The target is ribonuclease VapC from Actinomycetes.

Target sequence: MIYLDSSALVTLIAERTYAAELRHFLGLRPHRPQGTSTVGFVETVRALDRIGDFPSAMRTLTTEYTEVEVTARVRDRAARLPARVRTLDAIHIASAQVLGPALDCLVTYDKRLLEVARSVGLPAEAPGLA

Starting nanobody, numbered sequentially along the chain: EVQLQESGGGLVQAGGSLRLSCAASGSTSSIIQMGWYRQAPGKQREVVAVITKRGRTSYVDSVKGRFTISRDNAKNTVYLQMNSLKPEDTAVYYCNVITYRGIVTEEWGKGTLVTVSS

Modelled complex:
């Protein structure tokens, strides 16, 4: 599974700076399912609402992406991450971690989340970002 | 666990058509994606087409415009309509199912042989 956080989803949907690179990266992996956390759906819809002109955002997201639910397992793992990790970042990291060998990579353009993901040994990508 | 039953393979002349079917049974409510892969002699297994439970499709470039993946959610069945077949499409075609229920699992069909003669 390719795990995308809200920054990656907003980049793709709102066609931000690296949208073309991200679309190309995903297009090389057409057979891999794509998903995000329950909180990733919430964050993405709220960010698109602030940008505007996305009246079907939640419907589009639930059609295109698998929900990685915030289960007790995700909750407990996220709570054990170091205190310096932001709460929502901890949920994204834990959600990717519970996928185990099924995780292809975590995709994010948030540099803080990218660094945390790599520090805990997750394969993390930001296509187009140097 | 999910069990897969494939059908529809066979011998066809170049330019012909075949329709592959794969019925899923067992714990099917956790299926997030179904698809078709193929393996030609001496080659690695490659993706042909995938479809999500909500109907998003993706194809390898070599089959775009010729092959159509579809699914019947009520029957938990995925189809591959193969038109304008070429000798290069000769392979064993495998049904694939991905499930998610806290963990991700993959299940594979036994494969069905498609032979396209020139």
């Amino acid at each position: 599974m390719i795990y995308l956080d809200s920054s990656a989803l907003v980049t793709l949907i709102a066609e931000r700076t690296y949208a073309a690179e991200l679309r190309h990266f995903l297009g090389l992996r057409p057979h891999r399912p794509q998903g995000t956390s329950t909180v990733g759906f919430v964050e993405t819809v709220r960010a698109l609402d602030r940008i505007g002109d996305f009246p079907s955002a939640m419907r589009t997201l639930t059609t295109e992406y698998t929900e990685v639910e915030v289960t007790a397992r995700v909750r407990d793992r996220a709570a054990r991450l170091p205190a310096r990790v932001r709460t929502l970042d901890a949920i994204h990291i834990a959600s990717a971690q519970v996928l185990g060998p099924a995780l292809d990579c975590l995709v994010t353009y948030d540099k803080r989340l990218l660094e945390v993901a790599r520090s805990v040994g997750l394969p993390a990508e930001a296509p187009g970002l140097a | 666990e999910v069990q897969l039953q494939e059908s529809g393979g066979g011998l066809v002349q170049a330019g012909g058509s075949l329709r592959l079917s794969c019925a899923a049974s067992g714990s099917t409510s956790s299926i997030i994606q179904m698809g078709w892969y193929r393996q030609a002699p001496g080659k690695q297994r490659e993706v042909v087409a995938v479809i999500t439970k909500r109907g998003r499709t993706s194809y390898v470039d070599s089959v775009k415009g010729r092959f159509t993946i579809s699914r019947d959610n009520a029957k938990n069945t995925v189809y591959l309509q193969m038109n304008s077949l070429k000798p290069e499409d000769t392979a064993v075609y495998y049904c694939n199912v991905i499930t998610y229920r806290g963990i991700v699992t993959e299940e594979w069909g036994k494969g069905t042989l498609v032979t396209v003669s020139s």

All structures and binding effects described here are inferred by computation, and none has been observed in an experiment.

Q: What does I103T, in the nanobody's CDR3, do to the starting design?

A: Predicted binding is stronger. The starting design has no reliable placement on the target, while the variant settles with T103 just grazing target R73. Threonine is smaller and more polar than isoleucine, but so faint a contact explains little of the gain. The variant becomes the incumbent, the best design so far.

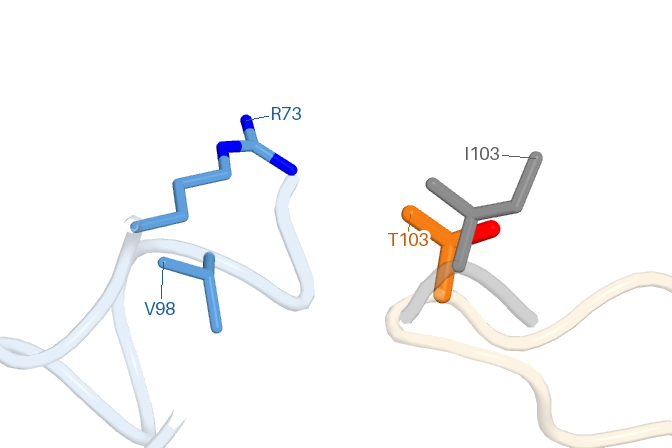
I103T near target R73 and V98, with the old side chain in gray, the new one in orange and target residues in blue. Here and below, any dashes link polar atoms that lie close in one sampled model; a bond that most other predictions lack is treated as absent in the text.

Q: What happens with T105Y, two positions along CDR3?

A: It scores above the incumbent and is carried forward. Neither threonine nor tyrosine keeps a steady contact with the target here. The binder's T103, however, now packs against target L99 and hydrogen bonds to its backbone, so the aromatic ring may help indirectly by influencing how the loop sits.

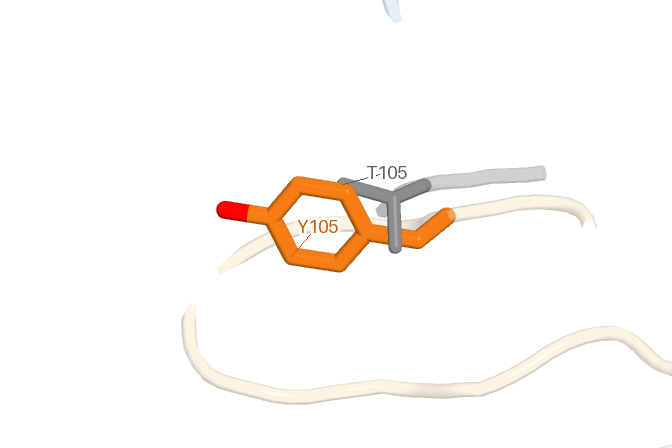
T105Y, with no target residue near enough to be drawn.

Q: How does T52I/Y100N, which changes both CDR2 and CDR3, fare?

A: Predicted binding is much stronger, and both mutations join the incumbent. The binder's T52 brushed target T63, whereas I52 has no steady partner. Its Y100 lay against target T66 and V68, whereas N100 hydrogen bonds to the backbone of E67.

The pose also moves. Binder I32, R54 and R56 give up packing on target P33, T63 and E64, respectively. In exchange, framework Y37 hydrogen bonds to target R32, binder G102 pairs backbone to backbone with target E69, and binder V104 packs on target L99. A small amide plausibly suits the exposed backbone of a target strand better than a bulky ring does, but the trial cannot divide the credit between the mutations.

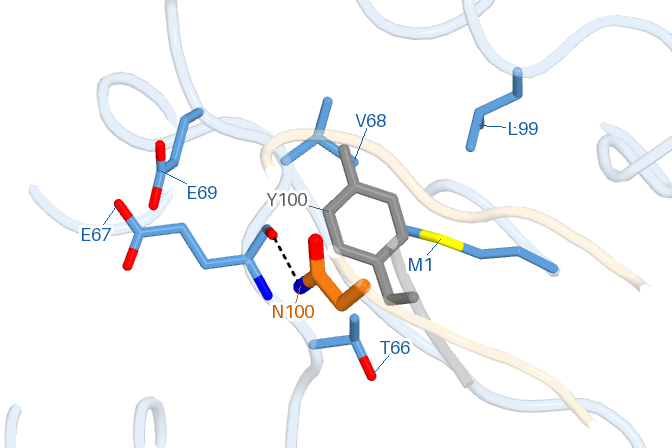
Y100N beside target T66, E67, V68 and E69, with M1 and L99 also drawn.

Q: What is the effect of I32F in CDR1?

A: The mutation is predicted to be strongly deleterious. The binder's I32 only skims target T66, while F32 rests on target P33, and binder N100 picks up a hydrogen bond to T66. Aromatic rings often pack well against proline, so these contacts do not account for the loss. I32 stays.

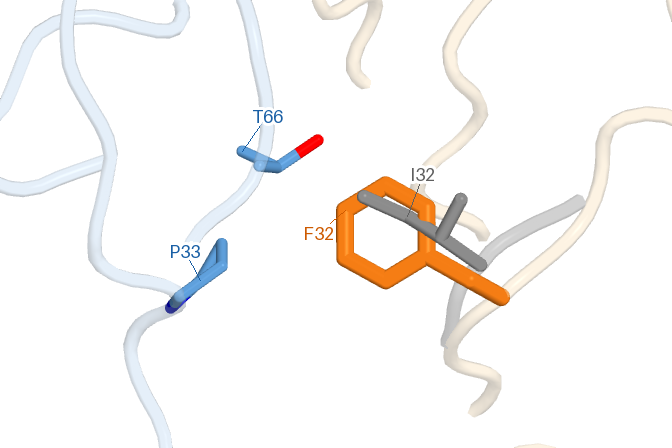
I32F with target P33 and T66.

Q: Where does V50I/Y105R, in CDR2 and CDR3, leave the design?

A: It scores far below the incumbent and is dropped. The binder's V50 packed on target H31, and its Y105 lightly touched target R73 and A102, but the variant cannot be placed with confidence. Isoleucine might crowd the histidine, or arginine might be repelled by R73. Either mutation could be responsible.

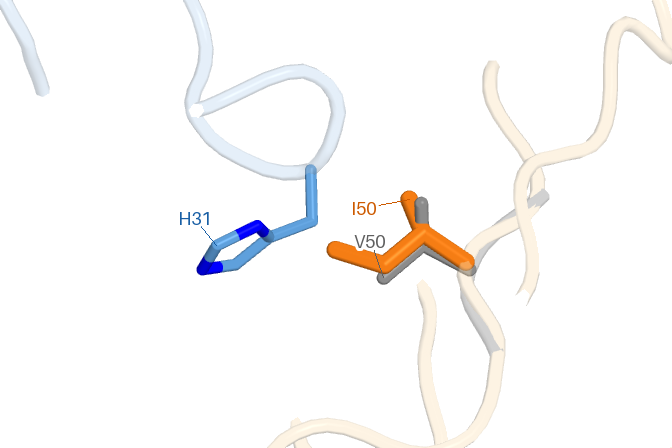
V50I near target H31, with the variant overlaid on the earlier design's pose.

Q: What comes of G102F in CDR3?

A: Predicted binding is weaker, so the glycine is kept. The binder's G102 paired its backbone with that of target E69. F102 pairs with the E67 backbone instead, still hydrogen bonds to E69 through its own backbone, and packs against target V68, L99 and A102.

The binder shifts as well. Its I32 now meets target T63 and Y65, and its S58 meets P30. Meanwhile it loses the hydrogen bonds from Y37 to target R32 and from N100 to target E67, along with the packing of V104 on target M1. Making room for the ring seems to cost more than its new contacts repay.

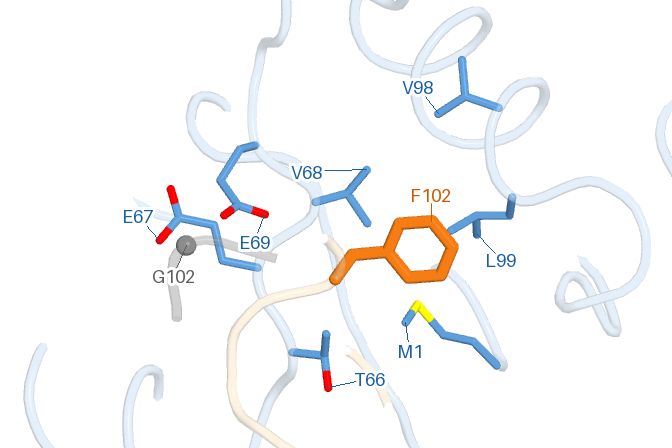
G102F among target E67, V68, E69, L99 and their neighbours, with the old binder overlaid on the new pose.

Q: How does the design respond to S58G in CDR2?

A: It falls far below the incumbent in score. The binder's S58 makes glancing contact with P30 and H31 in a target loop, and glycine has no lasting contact. The penalty is large for such a light touch, so added backbone flexibility may contribute. The mutation is discarded.

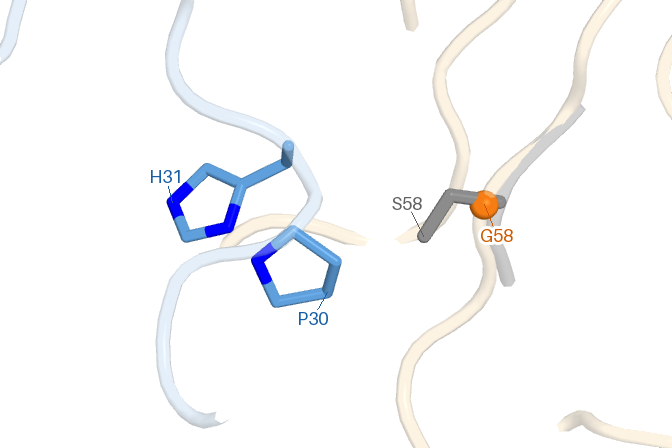
S58G next to target P30 and H31.

Q: What does T103S do in CDR3?

A: It is predicted to be deleterious and is not kept. In the incumbent, the binder's T103 packs on V98 in a target helix, while serine only brushes V68, V98 and L99. Serine retains the hydroxyl but lacks the methyl group, which probably supplies the fit against this nonpolar patch.

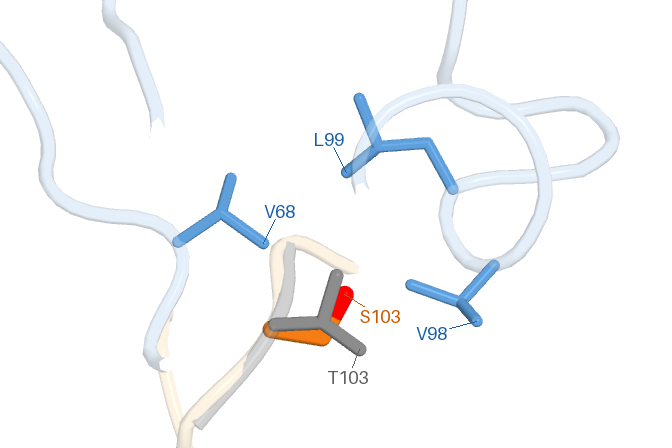
T103S with target V68, V98 and L99.

Q: And T103I/Y105I, a pair of mutations within CDR3?

A: Predicted binding is much weaker, and the incumbent stands. Where binder T103 rested on target V98 and Y105 grazed target R73 and A102, there is now no trustworthy pose. The pair removes both residues that helped earlier and restores the I103 of the starting design, though the share of each mutation is unknown.

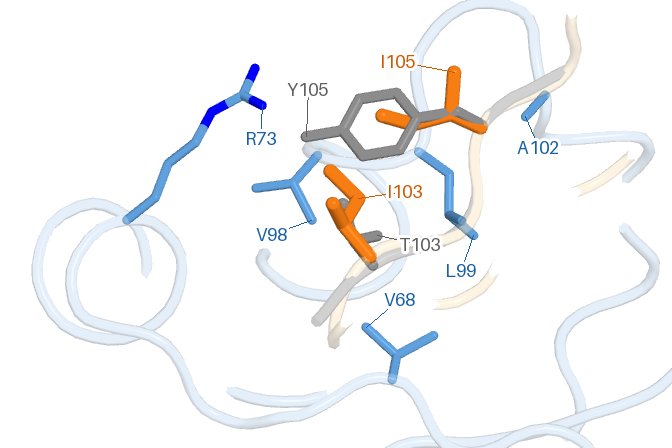
T103I/Y105I near target V68, R73, V98, L99 and A102, with the variant overlaid on the earlier design's pose.

Q: What follows from K53L/V104S, in CDR2 and CDR3?

A: The pair scores far below the incumbent and is set aside. Binder position 53 has no steady target contact as either lysine or leucine. The binder's V104 packed against target M1 and L99, and serine loses that grip. Binder R101 gains a salt bridge to target E69, and Y105 packs on target V98 and L99, but G102 loses its backbone pairing with E69. Putting a small polar residue against a hydrophobic patch is the likelier cause, although K53L cannot be excluded.

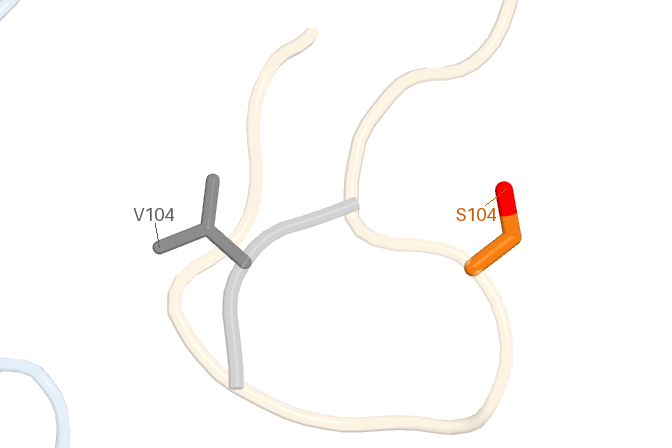
V104S with the old binder overlaid on the new pose and no target residue close enough to be drawn.

Q: How does S58L in CDR2 compare with the incumbent?

A: The mutation is predicted to be beneficial and is adopted. Where the binder's serine only grazed target P30 and H31, leucine packs against P30. Across glycine, serine and leucine, the outcome improves as the side chain grows, which suggests that the proline ring rewards a nonpolar partner long enough to reach it.

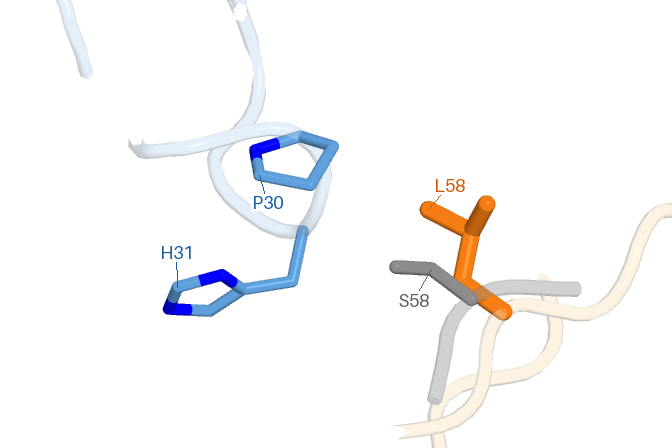
S58L beside target P30 and H31.

Q: What difference does I98F make in CDR3?

A: It is predicted to be neutral, so I98 remains. The binder's isoleucine packs on target P33. Phenylalanine keeps that contact and extends to target R32, while binder Q33 also comes to lie against P33. The site appears to accept either hydrophobic shape without rewarding the extra contact.

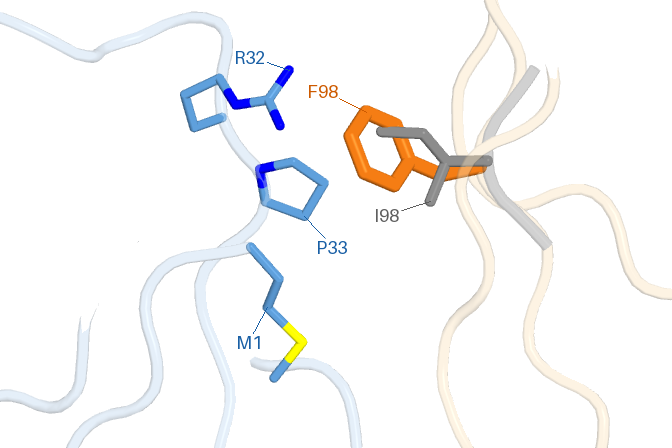
I98F with target M1, R32 and P33.

Q: What is the result of V50N in CDR2?

A: Predicted binding is much weaker, and the mutation is rejected. The binder's V50 packs on target H31, but with asparagine no dependable pose emerges. This single change isolates position 50, and suggests that a compact nonpolar side chain suits the histidine far better than a polar amide. The earlier isoleucine variant hints that size matters too, though it also carried Y105R.

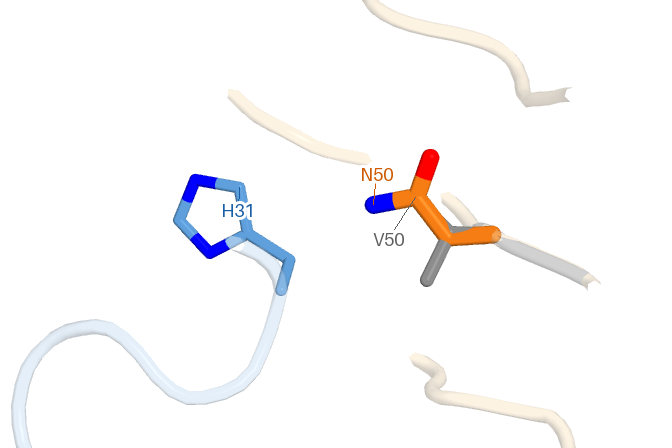
V50N near target H31, with the variant overlaid on the earlier design's pose.

Q: How does V104L in CDR3 turn out?

A: It scores about level with the incumbent, which keeps its valine. Like the binder's V104, leucine packs on target M1 and L99, and it also reaches target P33 and T66. The hydrogen bond from binder Y37 to target R32 disappears, however, so the gain and loss may cancel.

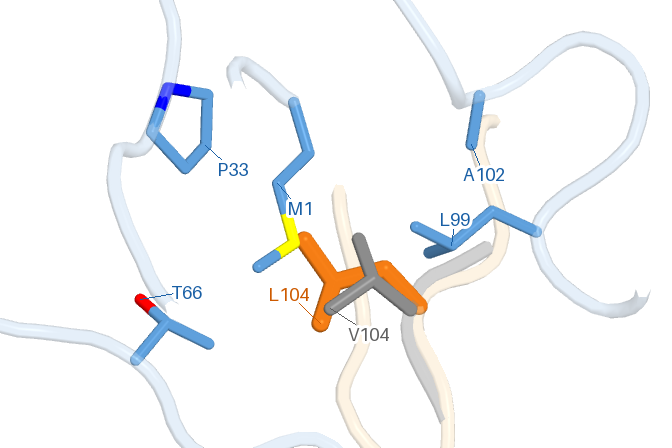
V104L among target M1, P33, T66, L99 and A102.

Q: What does T103Y bring to CDR3?

A: The change is predicted to be strongly deleterious and is not retained. The binder's threonine packs on target V98, whereas tyrosine only skims it despite being much larger. The ring probably cannot settle where the short, branched side chain fits.

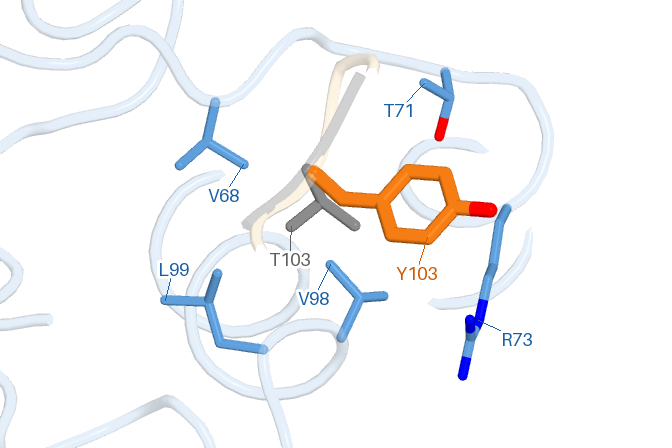
T103Y near target V68, T71, R73, V98 and L99.

Q: What about T103G at the same CDR3 position?

A: It scores below the incumbent, so T103 stays. Glycine loses the packing on target V98, and the neighbouring binder G102 loses its backbone pairing with target E69. Threonine may therefore both touch the target and steady the loop, which two consecutive glycines would leave more flexible.

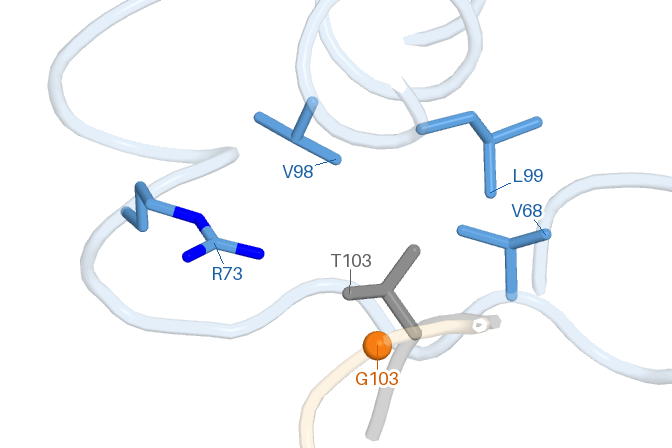
T103G with target V68, R73, V98 and L99.

The best design overall carries T52I/S58L/Y100N/I103T/T105Y. Its predicted binding is much stronger than that of the starting design, and its interface is modelled with confidence.

Final sequence: EVQLQESGGGLVQAGGSLRLSCAASGSTSSIIQMGWYRQAPGKQREVVAVIIKRGRTLYVDSVKGRFTISRDNAKNTVYLQMNSLKPEDTAVYYCNVITNRGTVYEEWGKGTLVTVSS

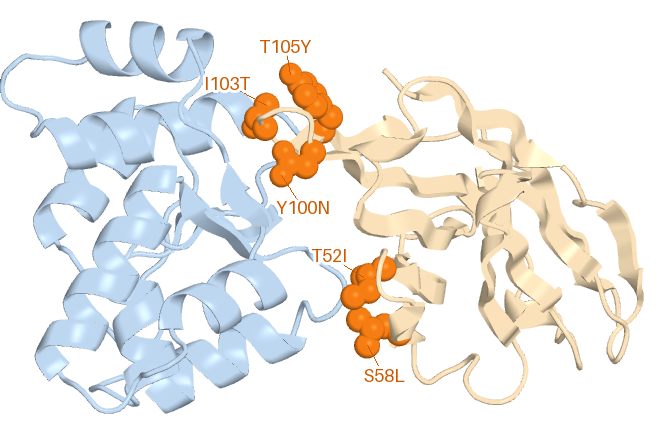
The final complex, with the target in pale blue, the binder in pale orange and side chains that differ from the start as orange spheres.

For the target loop from P30 to P33, the predictions favor largely nonpolar cover. Binder L58 meets P30, V50 joins framework Y37 and V47 against H31, and isoleucine or phenylalanine at 98 rests on P33. Polar groups complete this patch: binder Q33 hydrogen bonds to the H31 backbone, Y37 hydrogen bonds to target R32, and E106 forms a salt bridge with that arginine while packing on target A102.

Along the target's E67 to E69 stretch, they favor hydrogen bonds to the backbone, made by binder N100 and G102. Beside it, target V98 is best matched by the small, branched threonine at binder position 103, and target M1 and L99 by valine or leucine at 104. Tyrosine is preferred to threonine at 105, apparently for indirect reasons.

The predictions argue against phenylalanine at binder positions 32 and 102, asparagine at 50, glycine at 58, any of the tested replacements for T103 and, less certainly, serine at 104. Added bulk is favored where it reaches target P30, but elsewhere a larger side chain with more contacts often scores no better.